Q: The target is the Type II toxin-antitoxin system HicA family toxin from Anaerolineae bacterium, and the binder is a 63-residue minibinder.
Target sequence: MSKRAKRLQRIRQNPRNVSLRELQAVLEDFGFVLDRSSGSHHSFVGTINGEAVLLTIPLAHPLKAVYVKQALALIDQVVDESDEEVDEEAAHDQE
Starting binder sequence: RRIERIIELLISVYRDLRREEEESEDERRREFKEFLRNQLRYYYPDERSLRRVVERVFREAFQ

Predicted starting complex, target first:
């Protein structure tokens, strides 16, 4: 299991005790970048199916679970998209 | 369309959270409305358009 997969699993097991720094690290592992901050709101941009997707998270200690669950749902779509592409291209990469 | 797929995902996250908790629906509804506004405002930067889409999605989620 990859390092980023283990980090993601830890957050899935306890979504009610996640900090912004922790969630940001996972988001960045899966291609999201912090695009803007407005007051306590932090907006991340990622790409799913070739199109930009935004996720806005208000800062809290810990973060509200609904935002953590949304981030996980987006990451799941990134993983599913990558697994489909990797399965087709993995035969070429592994030789 | 991308926006419609995102809206479906937002509803799914809310329904999953709703299933897990049996707390006050008034507080959940308020949190979900705020959640929707935070996620949709970049797709609907005009406040009037944002209010309309949030209201529509909110109705769908509670049906």
């Amino acid at each position: 299991m990859s390092k980023r997969a283990k980090r993601l699993q830890r957050i899935r097991q306890n979504p009610r005790n996640v900090s912004l720094r922790e969630l940001q690290a996972v988001l960045e592992d899966f291609g999201f970048v912090l695009d803007r901050s407005s007051g306590s709101h932090h907006s991340f941009v990622g790409t799913i199916n070739g199109e930009a997707v935004l996720l806005t998270i208000p800062l809290a200690h810990p973060l509200k679970a609904v935002y953590v669950k949304q981030a996980l749902a987006l990451i799941d779509q990134v993983v599913d998209e990558s697994d489909e592409e990797v399965d087709e291209e993995a035969a070429h990469d592994q030789e | 369309r991308r926006i419609e797929r995102i809206i479906e995902l937002l509803i799914s996250v809310y329904r999953d959270l709703r299933r897990e908790e049996e707390e006050s629906e008034d507080e959940r509804r308020r949190e979900f409305k705020e959640f929707l506004r935070n996620q949709l405002r970049y797709y609907y930067p005009d406040e009037r358009s944002l209010r309309r889409v949030v209201e529509r999605v909110f109705r769908e989620a509670f049906q």
Both the structures and the effects on binding are computed: each effect reported here rests on a modelled score for the interface, not on a laboratory measurement. Trial 1 is Leu9→Met. Leu9 sits in the binder's helix 1 and lies against the target's Gln70, Ala73 and Leu74. Is the mutation affinity-enhancing, affinity-reducing or affinity-neutral?

A: Affinity-neutral, by prediction, so the starting design remains the baseline. Met9 keeps all three of leucine's contacts and adds one with the target's Gln77. Both side chains are hydrophobic and similar in size, which probably explains why so little changes.

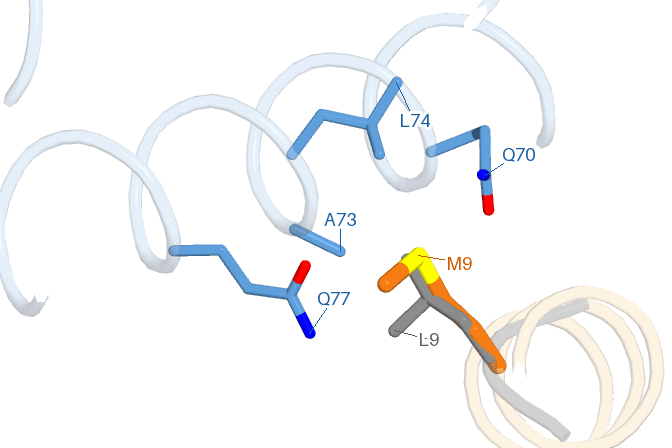
Close-up of Leu9→Met with the target's Gln70, Ala73, Leu74 and Gln77; the old side chain is gray, the new one orange and the target's residues blue. In every panel, a dashed line is a polar contact in that particular model; only those that persist from model to model count as bonds in the text.

Q: Trial 2 is Arg5→Tyr, also in helix 1. In the baseline, Arg5 makes only slight contact with the target's Asn49. Does the mutation strengthen binding?

A: No, predicted binding stays about the same, and the baseline keeps Arg5. The model does give Tyr5 more to do: it rests against the target's Ile48 and Gln77 and hydrogen-bonds to Gln77. Those added contacts bring no predicted gain, and the contacts alone don't say why.

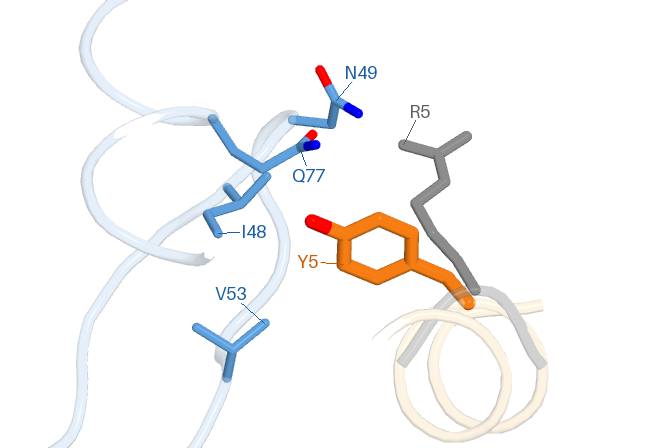
Close-up of Arg5→Tyr with the target's Ile48, Asn49, Val53 and Gln77.

Q: Trial 3 is Arg2→Asn, near the start of helix 1. Arg2 lies against the target's Glu51, and its side chain hydrogen-bonds to the backbone of the target's Ala52. How does the mutation change binding?

A: It boosts predicted binding, and the design with Asn2 becomes the new baseline. The asparagine side chain now hydrogen-bonds to the backbone of the target's Ile48, while the binder's own backbone at this position bonds to Glu51. Asn2 also touches Glu51 and Val53. Elsewhere, Val13 gains the target's Val66 and Glu31 gains Lys64, but Leu9 loses its listed contacts. A plausible reading is that a small, polar, uncharged side chain suits this spot, where backbone groups are there to be bonded.

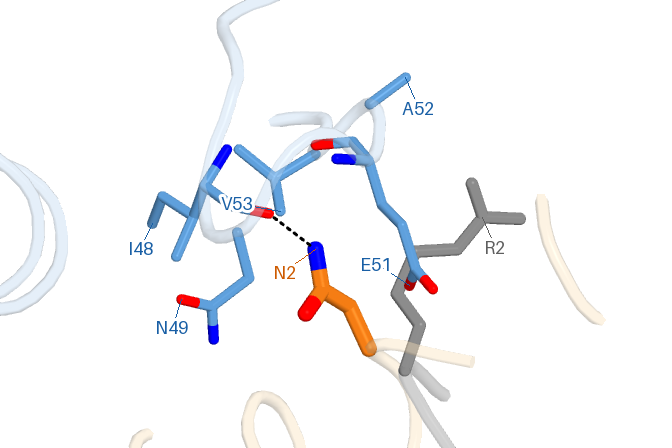
Close-up of Arg2→Asn with the target's Ile48, Asn49, Glu51, Ala52 and Val53.

Q: Trial 4, on the baseline with Asn2, is Phe35→Glu. Phe35 is in helix 2 and packs against the target's Val66, Tyr67 and Gln70. What would you expect?

A: Expect much weaker binding, according to the prediction; the baseline keeps Phe35. With Glu35 the model no longer settles on a reliable placement of the binder, so there are no new contacts worth reading. The likely reason is that a charged side chain is a poor replacement for a large aromatic one against the target's Val66 and Tyr67.

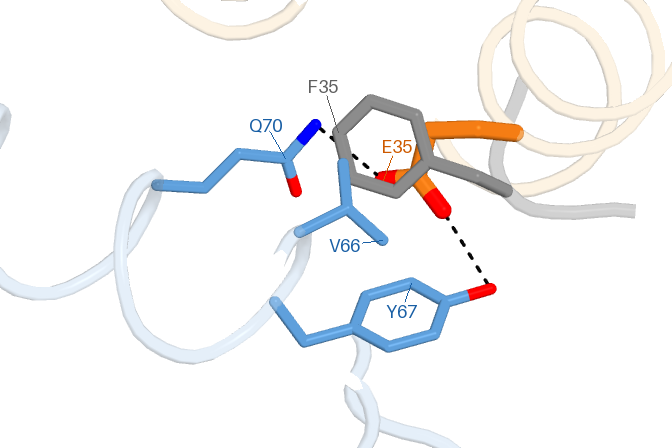
Close-up of Phe35→Glu with the target's Val66, Tyr67 and Gln70.

Q: Trial 5 is Asn38→Asp, one helical turn further along helix 2. Asn38 touches the target's Thr56 and hydrogen-bonds to Tyr67. How would you class this one: enhancing, reducing or neutral?

A: Affinity-neutral, as predicted, and Asn38 stays in the baseline. Asp38 hydrogen-bonds to the target's His41 and Tyr67, its backbone bonds to Thr56, and it packs on Thr56 and Tyr67. Against that, Asn2 loses its backbone bond to Glu51 and Glu31 loses Lys64, while Leu17 gains Ala65. Asparagine and aspartate are close in size and both polar, so it makes sense that either can serve here.

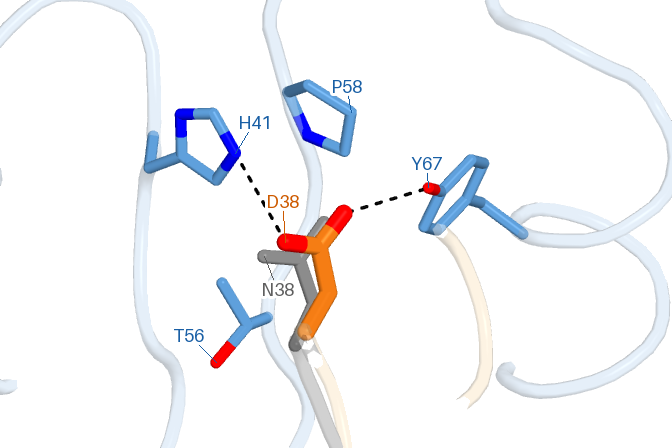
Close-up of Asn38→Asp with the target's His41, Thr56, Pro58 and Tyr67.

Q: Trial 6 is Tyr42→Asp, in helix 2. Tyr42 packs on the target's Leu54. Does the swap strengthen binding?

A: No, the model puts binding at about the same level, and Tyr42 stays in the baseline. Asp42 still touches Leu54 and forms a salt bridge with the target's Arg36. Nearby, Asn38 picks up a hydrogen bond to His41, and Tyr43 one to the backbone of Leu54; Glu31 loses Lys64. The new attraction between opposite charges may make up for the lost aromatic ring.

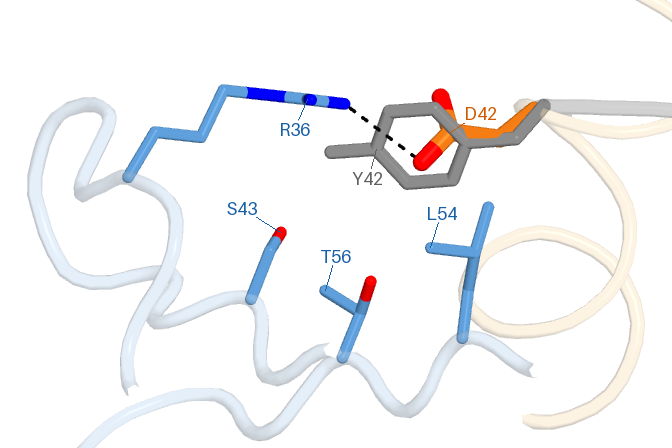
Close-up of Tyr42→Asp with the target's Arg36, Ser43, Leu54 and Thr56.

Q: Trial 7 is Glu34→Gln, in helix 2. Glu34 forms a salt bridge with the target's Lys64. How does the mutation change binding?

A: It leaves predicted binding as it is, and the baseline is unchanged. Gln34 has no charge, so the salt bridge is gone, and the new side chain only grazes the target's His41 and Tyr67. Glu31 also loses its contact with Lys64, while Leu9 regains Ala73. The inference is that this particular salt bridge contributes little.

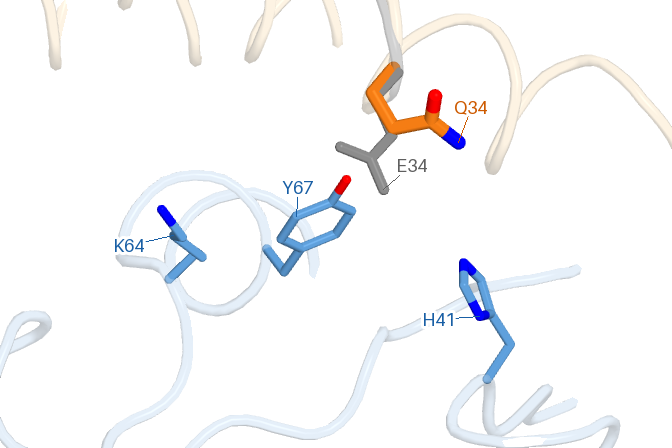
Close-up of Glu34→Gln with the target's His41, Lys64 and Tyr67.

Q: Trial 8 returns to position 42 with Tyr42→Pro. The baseline tyrosine still packs on the target's Leu54. What is the expected result?

A: Expect roughly unchanged binding, on the prediction, with Tyr42 kept in the baseline. Pro42 holds on to the contact with Leu54. Asn38 gains a hydrogen bond to His41, Tyr43 gains one to the backbone of Leu54, and Glu31 loses Lys64. Proline often disturbs a helix, yet no penalty appears here, and the contacts don't fully explain that.

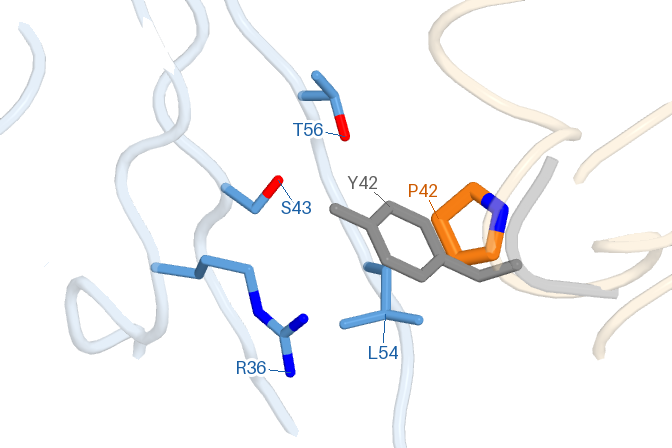
Close-up of Tyr42→Pro with the target's Arg36, Ser43, Leu54 and Thr56.

Q: Trial 9 is Gln39→Met, in helix 2. The side chain of Gln39 hydrogen-bonds to the backbone of the target's Thr56. Enhancing, reducing or neutral?

A: Affinity-reducing, in the model, so Gln39 stays. Met39 has only a faint contact with the target's Leu54, and the bond to Thr56 is lost. Asn2 also loses its backbone bond to Glu51. Methionine is similar in length to glutamine but lacks the amide, so the missing hydrogen bond is the likeliest cause.

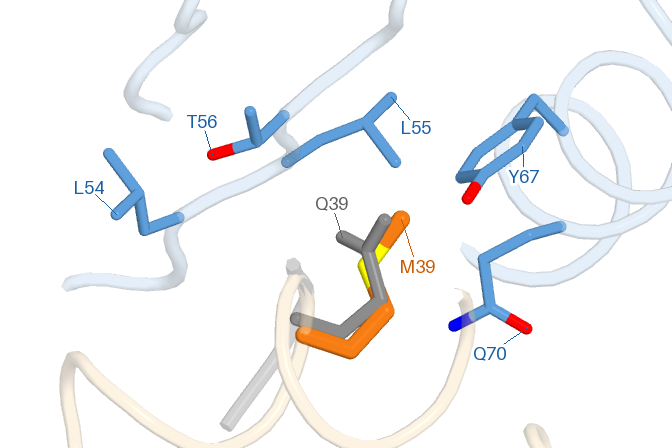
Close-up of Gln39→Met with the target's Leu54, Leu55, Thr56, Tyr67 and Gln70.

Q: Trial 10 is Glu31→Lys, at the start of helix 2's contact with the target. Glu31 lies against the target's Lys64. Does the mutation make binding stronger?

A: No, binding is predicted to get weaker, and the baseline keeps Glu31. Lys31 holds no lasting contact with the target. Asn2 loses its backbone bond to Glu51 and Asn38 its packing on Thr56, though Asn2, Leu9 and Leu17 gain contacts with Ile48, Ala73 and Ala65. Placing a positive charge near the target's positive Lys64 probably causes repulsion where there was attraction.

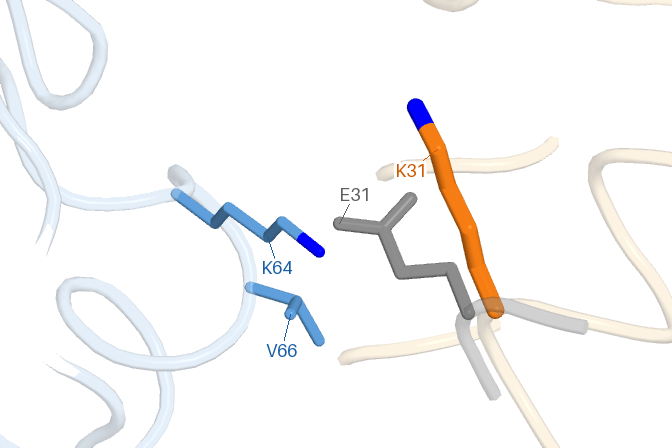
Close-up of Glu31→Lys with the target's Lys64 and Val66.

Q: Trial 11 is Leu10→Met, in helix 1. Leu10 packs on the target's Gln70. What does the change do to binding?

A: It boosts binding, by prediction, and the design with Asn2 and Met10 becomes the baseline. The contacts don't account for this: Met10 touches Gln70 less than leucine does, and Val13 loses Gln70 as well. The only listed gain is Leu9 against Ala73.

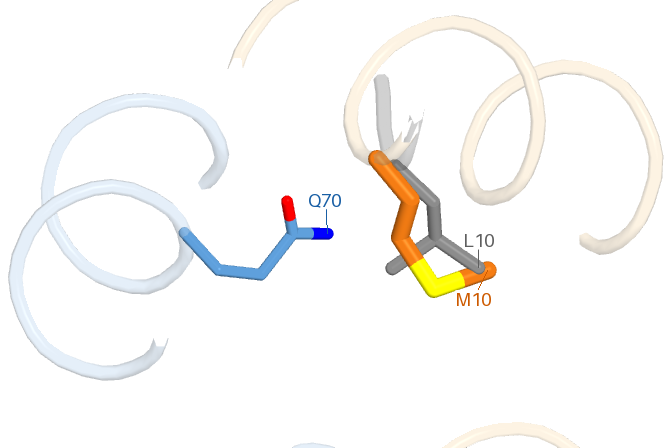
Close-up of Leu10→Met with the target's Gln70.

Q: Trial 12 tries Asn38→Asp again, now on the baseline with Met10. Here Asn38 hydrogen-bonds to the target's His41 and Tyr67, bonds through its backbone to Thr56, and packs on Thr56. What would you expect this time?

A: Expect roughly unchanged binding, the prediction says, and Asn38 stays. Asp38 keeps every one of those contacts and adds packing on Tyr67. The result matches the earlier trial of the same mutation, which supports the view that either polar side chain does the job.

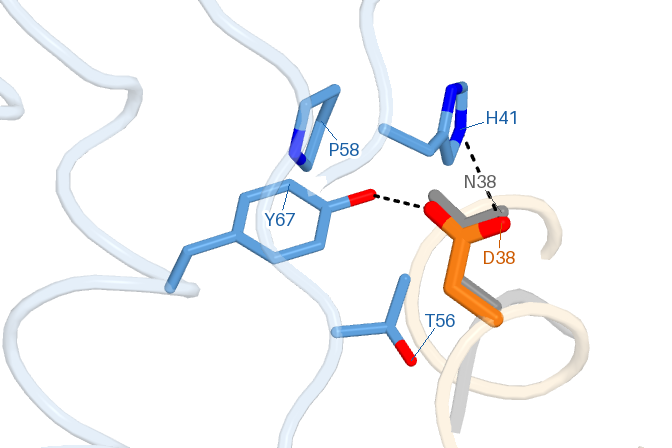
Close-up of Asn38→Asp, on the baseline with Met10, with the target's His41, Thr56, Pro58 and Tyr67.

Q: Trial 13 is Arg1→Ser, in the loop that opens the binder chain. Arg1 makes only glancing contact with the target's Glu51. How should it be categorised?

A: Affinity-enhancing, as modelled, and Ser1 joins Asn2 and Met10 in the new baseline. Ser1 has no stable contact with the target, and no other contact changes. The contacts therefore offer no explanation; they show only that arginine isn't needed here, even with an acidic residue close by.

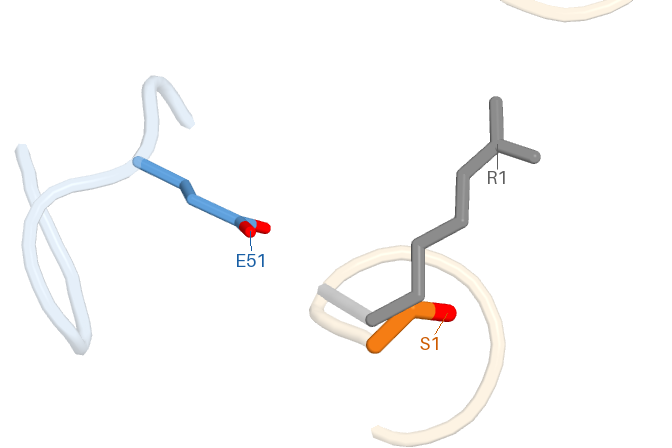
Close-up of Arg1→Ser with the target's Glu51.

Q: Trial 14 is Leu17→Thr, in helix 1. Leu17 packs on the target's Ala65, Val66 and Lys69. Does threonine strengthen binding?

A: No, predicted binding gets weaker, and Leu17 remains in the baseline. Thr17 just brushes Lys69. Tyr42 gains Arg36 and Tyr43 gains Leu54, but Arg5 loses a hydrogen bond to Gln77. Threonine is smaller and more polar than leucine, so it probably fills this hydrophobic patch poorly.

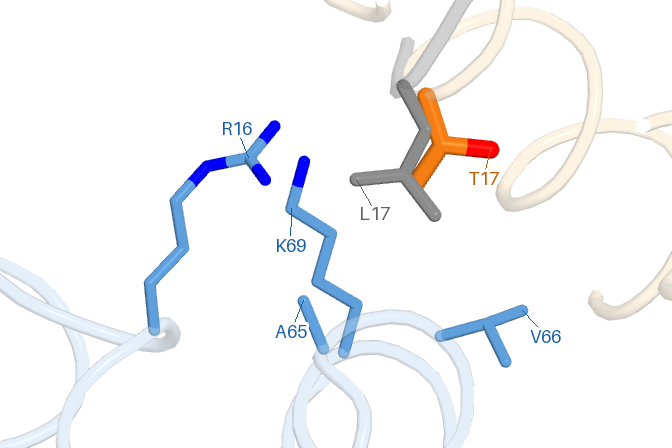
Close-up of Leu17→Thr with the target's Arg16, Ala65, Val66 and Lys69.

Q: Trial 15 is Tyr42→His. Tyr42 still packs on the target's Leu54. How does histidine affect binding, briefly?

A: It leaves binding as it is, on the model's account, and Tyr42 stays. His42 keeps the contact with Leu54 and adds a hydrogen bond to the target's Thr56. Aspartate, proline and histidine all retain Leu54 at this position, which may be why none of them shifts the prediction.

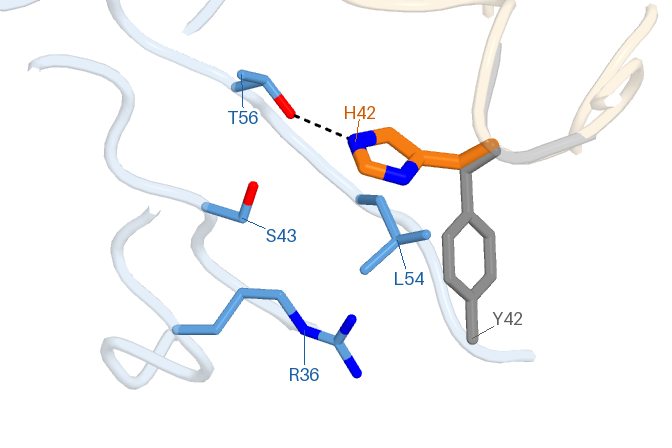
Close-up of Tyr42→His with the target's Arg36, Ser43, Leu54 and Thr56.

Q: Trial 16 is Tyr43→Phe, next along helix 2. In the baseline, Tyr43 is in light contact with the target's Ala52, Val53 and Leu54. What should one expect?

A: Expect weaker binding, the prediction suggests; Tyr43 stays in the baseline. Phe43 has no steady partner on the target, though Asn2 gains packing on Glu51. The mutation removes only a hydroxyl group, so that group's polarity probably matters here, although the baseline shows no firm hydrogen bond from it.

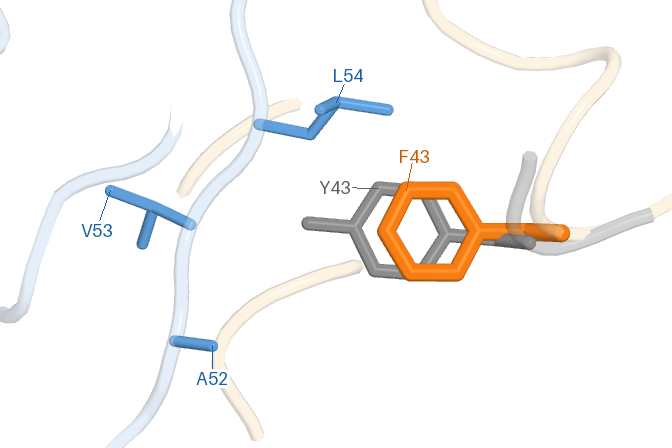
Close-up of Tyr43→Phe with the target's Ala52, Val53 and Leu54.

Q: Trial 17 is Arg28→Leu, early in helix 2. Arg28 has no stable contact with the target. Enhancing, reducing or neutral?

A: Affinity-enhancing, by prediction, and Leu28 enters the baseline alongside Ser1, Asn2 and Met10. Leu28 doesn't touch the target steadily either. The changes lie elsewhere: Glu21 gives up its packing and salt bridge with the target's Arg16, while Glu22 now packs on Arg16 and Glu23 forms a salt bridge with it. Leu17 loses Ala65. One acidic contact replaces another, so the contacts leave the gain unexplained.

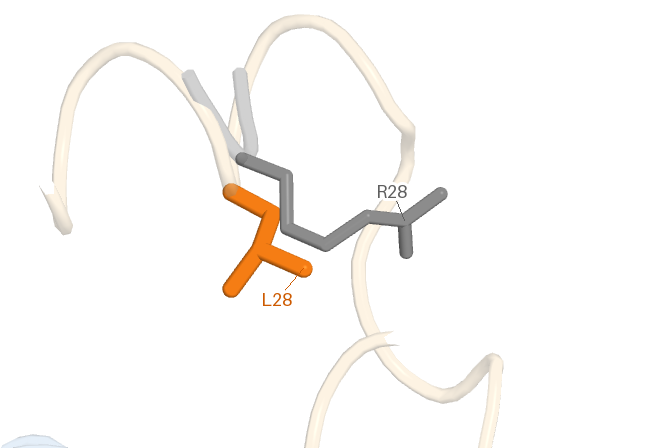
Close-up of Arg28→Leu, with no target residue close enough to be drawn.

Q: Trial 18 is Gln39→Ile. As before, the side chain of Gln39 hydrogen-bonds to the backbone of the target's Thr56. Does isoleucine strengthen binding?

A: No, binding is predicted to become far weaker, and Gln39 stays. Ile39 does pack on the target's Leu55 and Thr56, and Arg5 gains packing on Gln77, but the hydrogen bond is gone. As with methionine, a hydrophobic side chain can't replace the glutamine's amide, and here even added packing doesn't compensate.

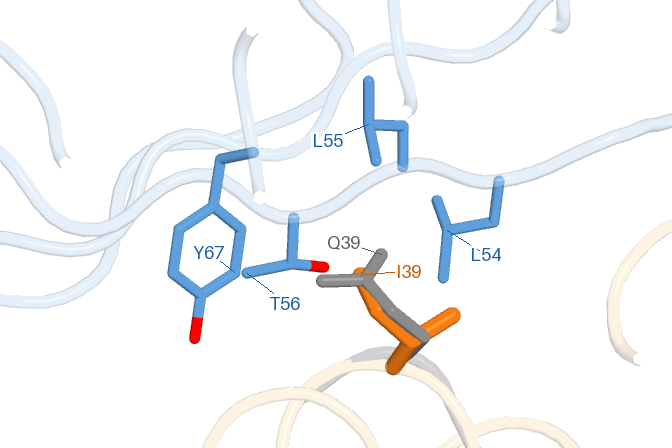
Close-up of Gln39→Ile with the target's Leu54, Leu55, Thr56 and Tyr67.

Q: Trial 19 is Glu27→Ala, in helix 2. Glu27 has a marginal contact with the target's Lys64. How does the mutation change binding?

A: It leaves predicted binding as is, and the baseline keeps Glu27. Ala27 has no steady contact with the target. So little was there to lose that the flat result is unsurprising.

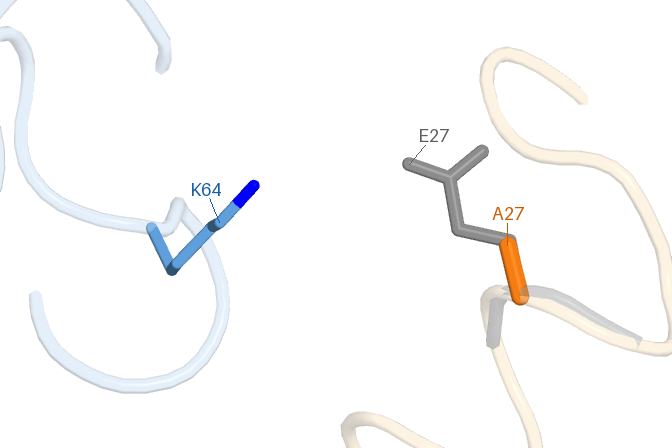
Close-up of Glu27→Ala with the target's Lys64.

Q: Which design is the best overall, and how does it compare with the start?

A: It is the baseline set at trial 17, carrying Arg1→Ser/Arg2→Asn/Leu10→Met/Arg28→Leu. Its predicted binding is far better than the starting design's, and the model is confident of the interface.
Final binder sequence: SNIERIIELMISVYRDLRREEEESEDELRREFKEFLRNQLRYYYPDERSLRRVVERVFREAFQ

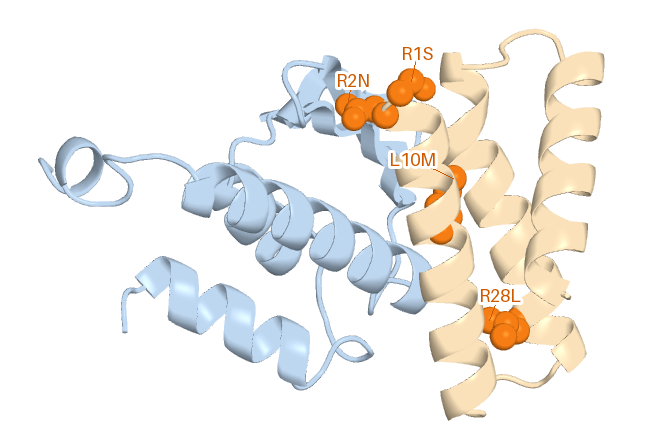
The whole final complex, with the target pale blue, the binder pale orange, and the side chains that differ from the start shown as orange spheres.

Q: What, then, does this target want from a binder?

A: The predictions favor two helices that combine a hydrophobic core with a few well-placed polar groups. In the core, position 35 needs a large aromatic side chain against the target's Val66, Tyr67 and Gln70; glutamate there is the change to avoid. Position 17 wants a bulky hydrophobic residue such as leucine against Val66 and Lys69, since threonine does worse. Position 9 accepts leucine or methionine.

Among the polar positions, Gln39 matters most clearly: its side chain bonds to the backbone of the target's Thr56, and both hydrophobic substitutes do worse, isoleucine by a wide margin. Position 2 favors asparagine over arginine. Position 43 favors tyrosine over phenylalanine. Position 38 works with asparagine or aspartate, near His41, Thr56 and Tyr67.

Charge should answer the target's own. Its Arg16, Lys64 and Lys69 are positive, and lysine at position 31 is predicted to hurt. Not every acidic residue counts, though: Glu34 and Glu27 can each be replaced at no predicted cost. Position 42 is equally forgiving, taking aspartate, proline or histidine.

Three of the four mutations carried forward remove an arginine, at positions 1, 2 and 28. That hints that surplus positive charge on the binder is unhelpful, but only position 2 comes with new contacts that might explain its gain. The benefits of Ser1, Met10 and Leu28 remain predictions without a visible cause, and are best treated as leads rather than rules.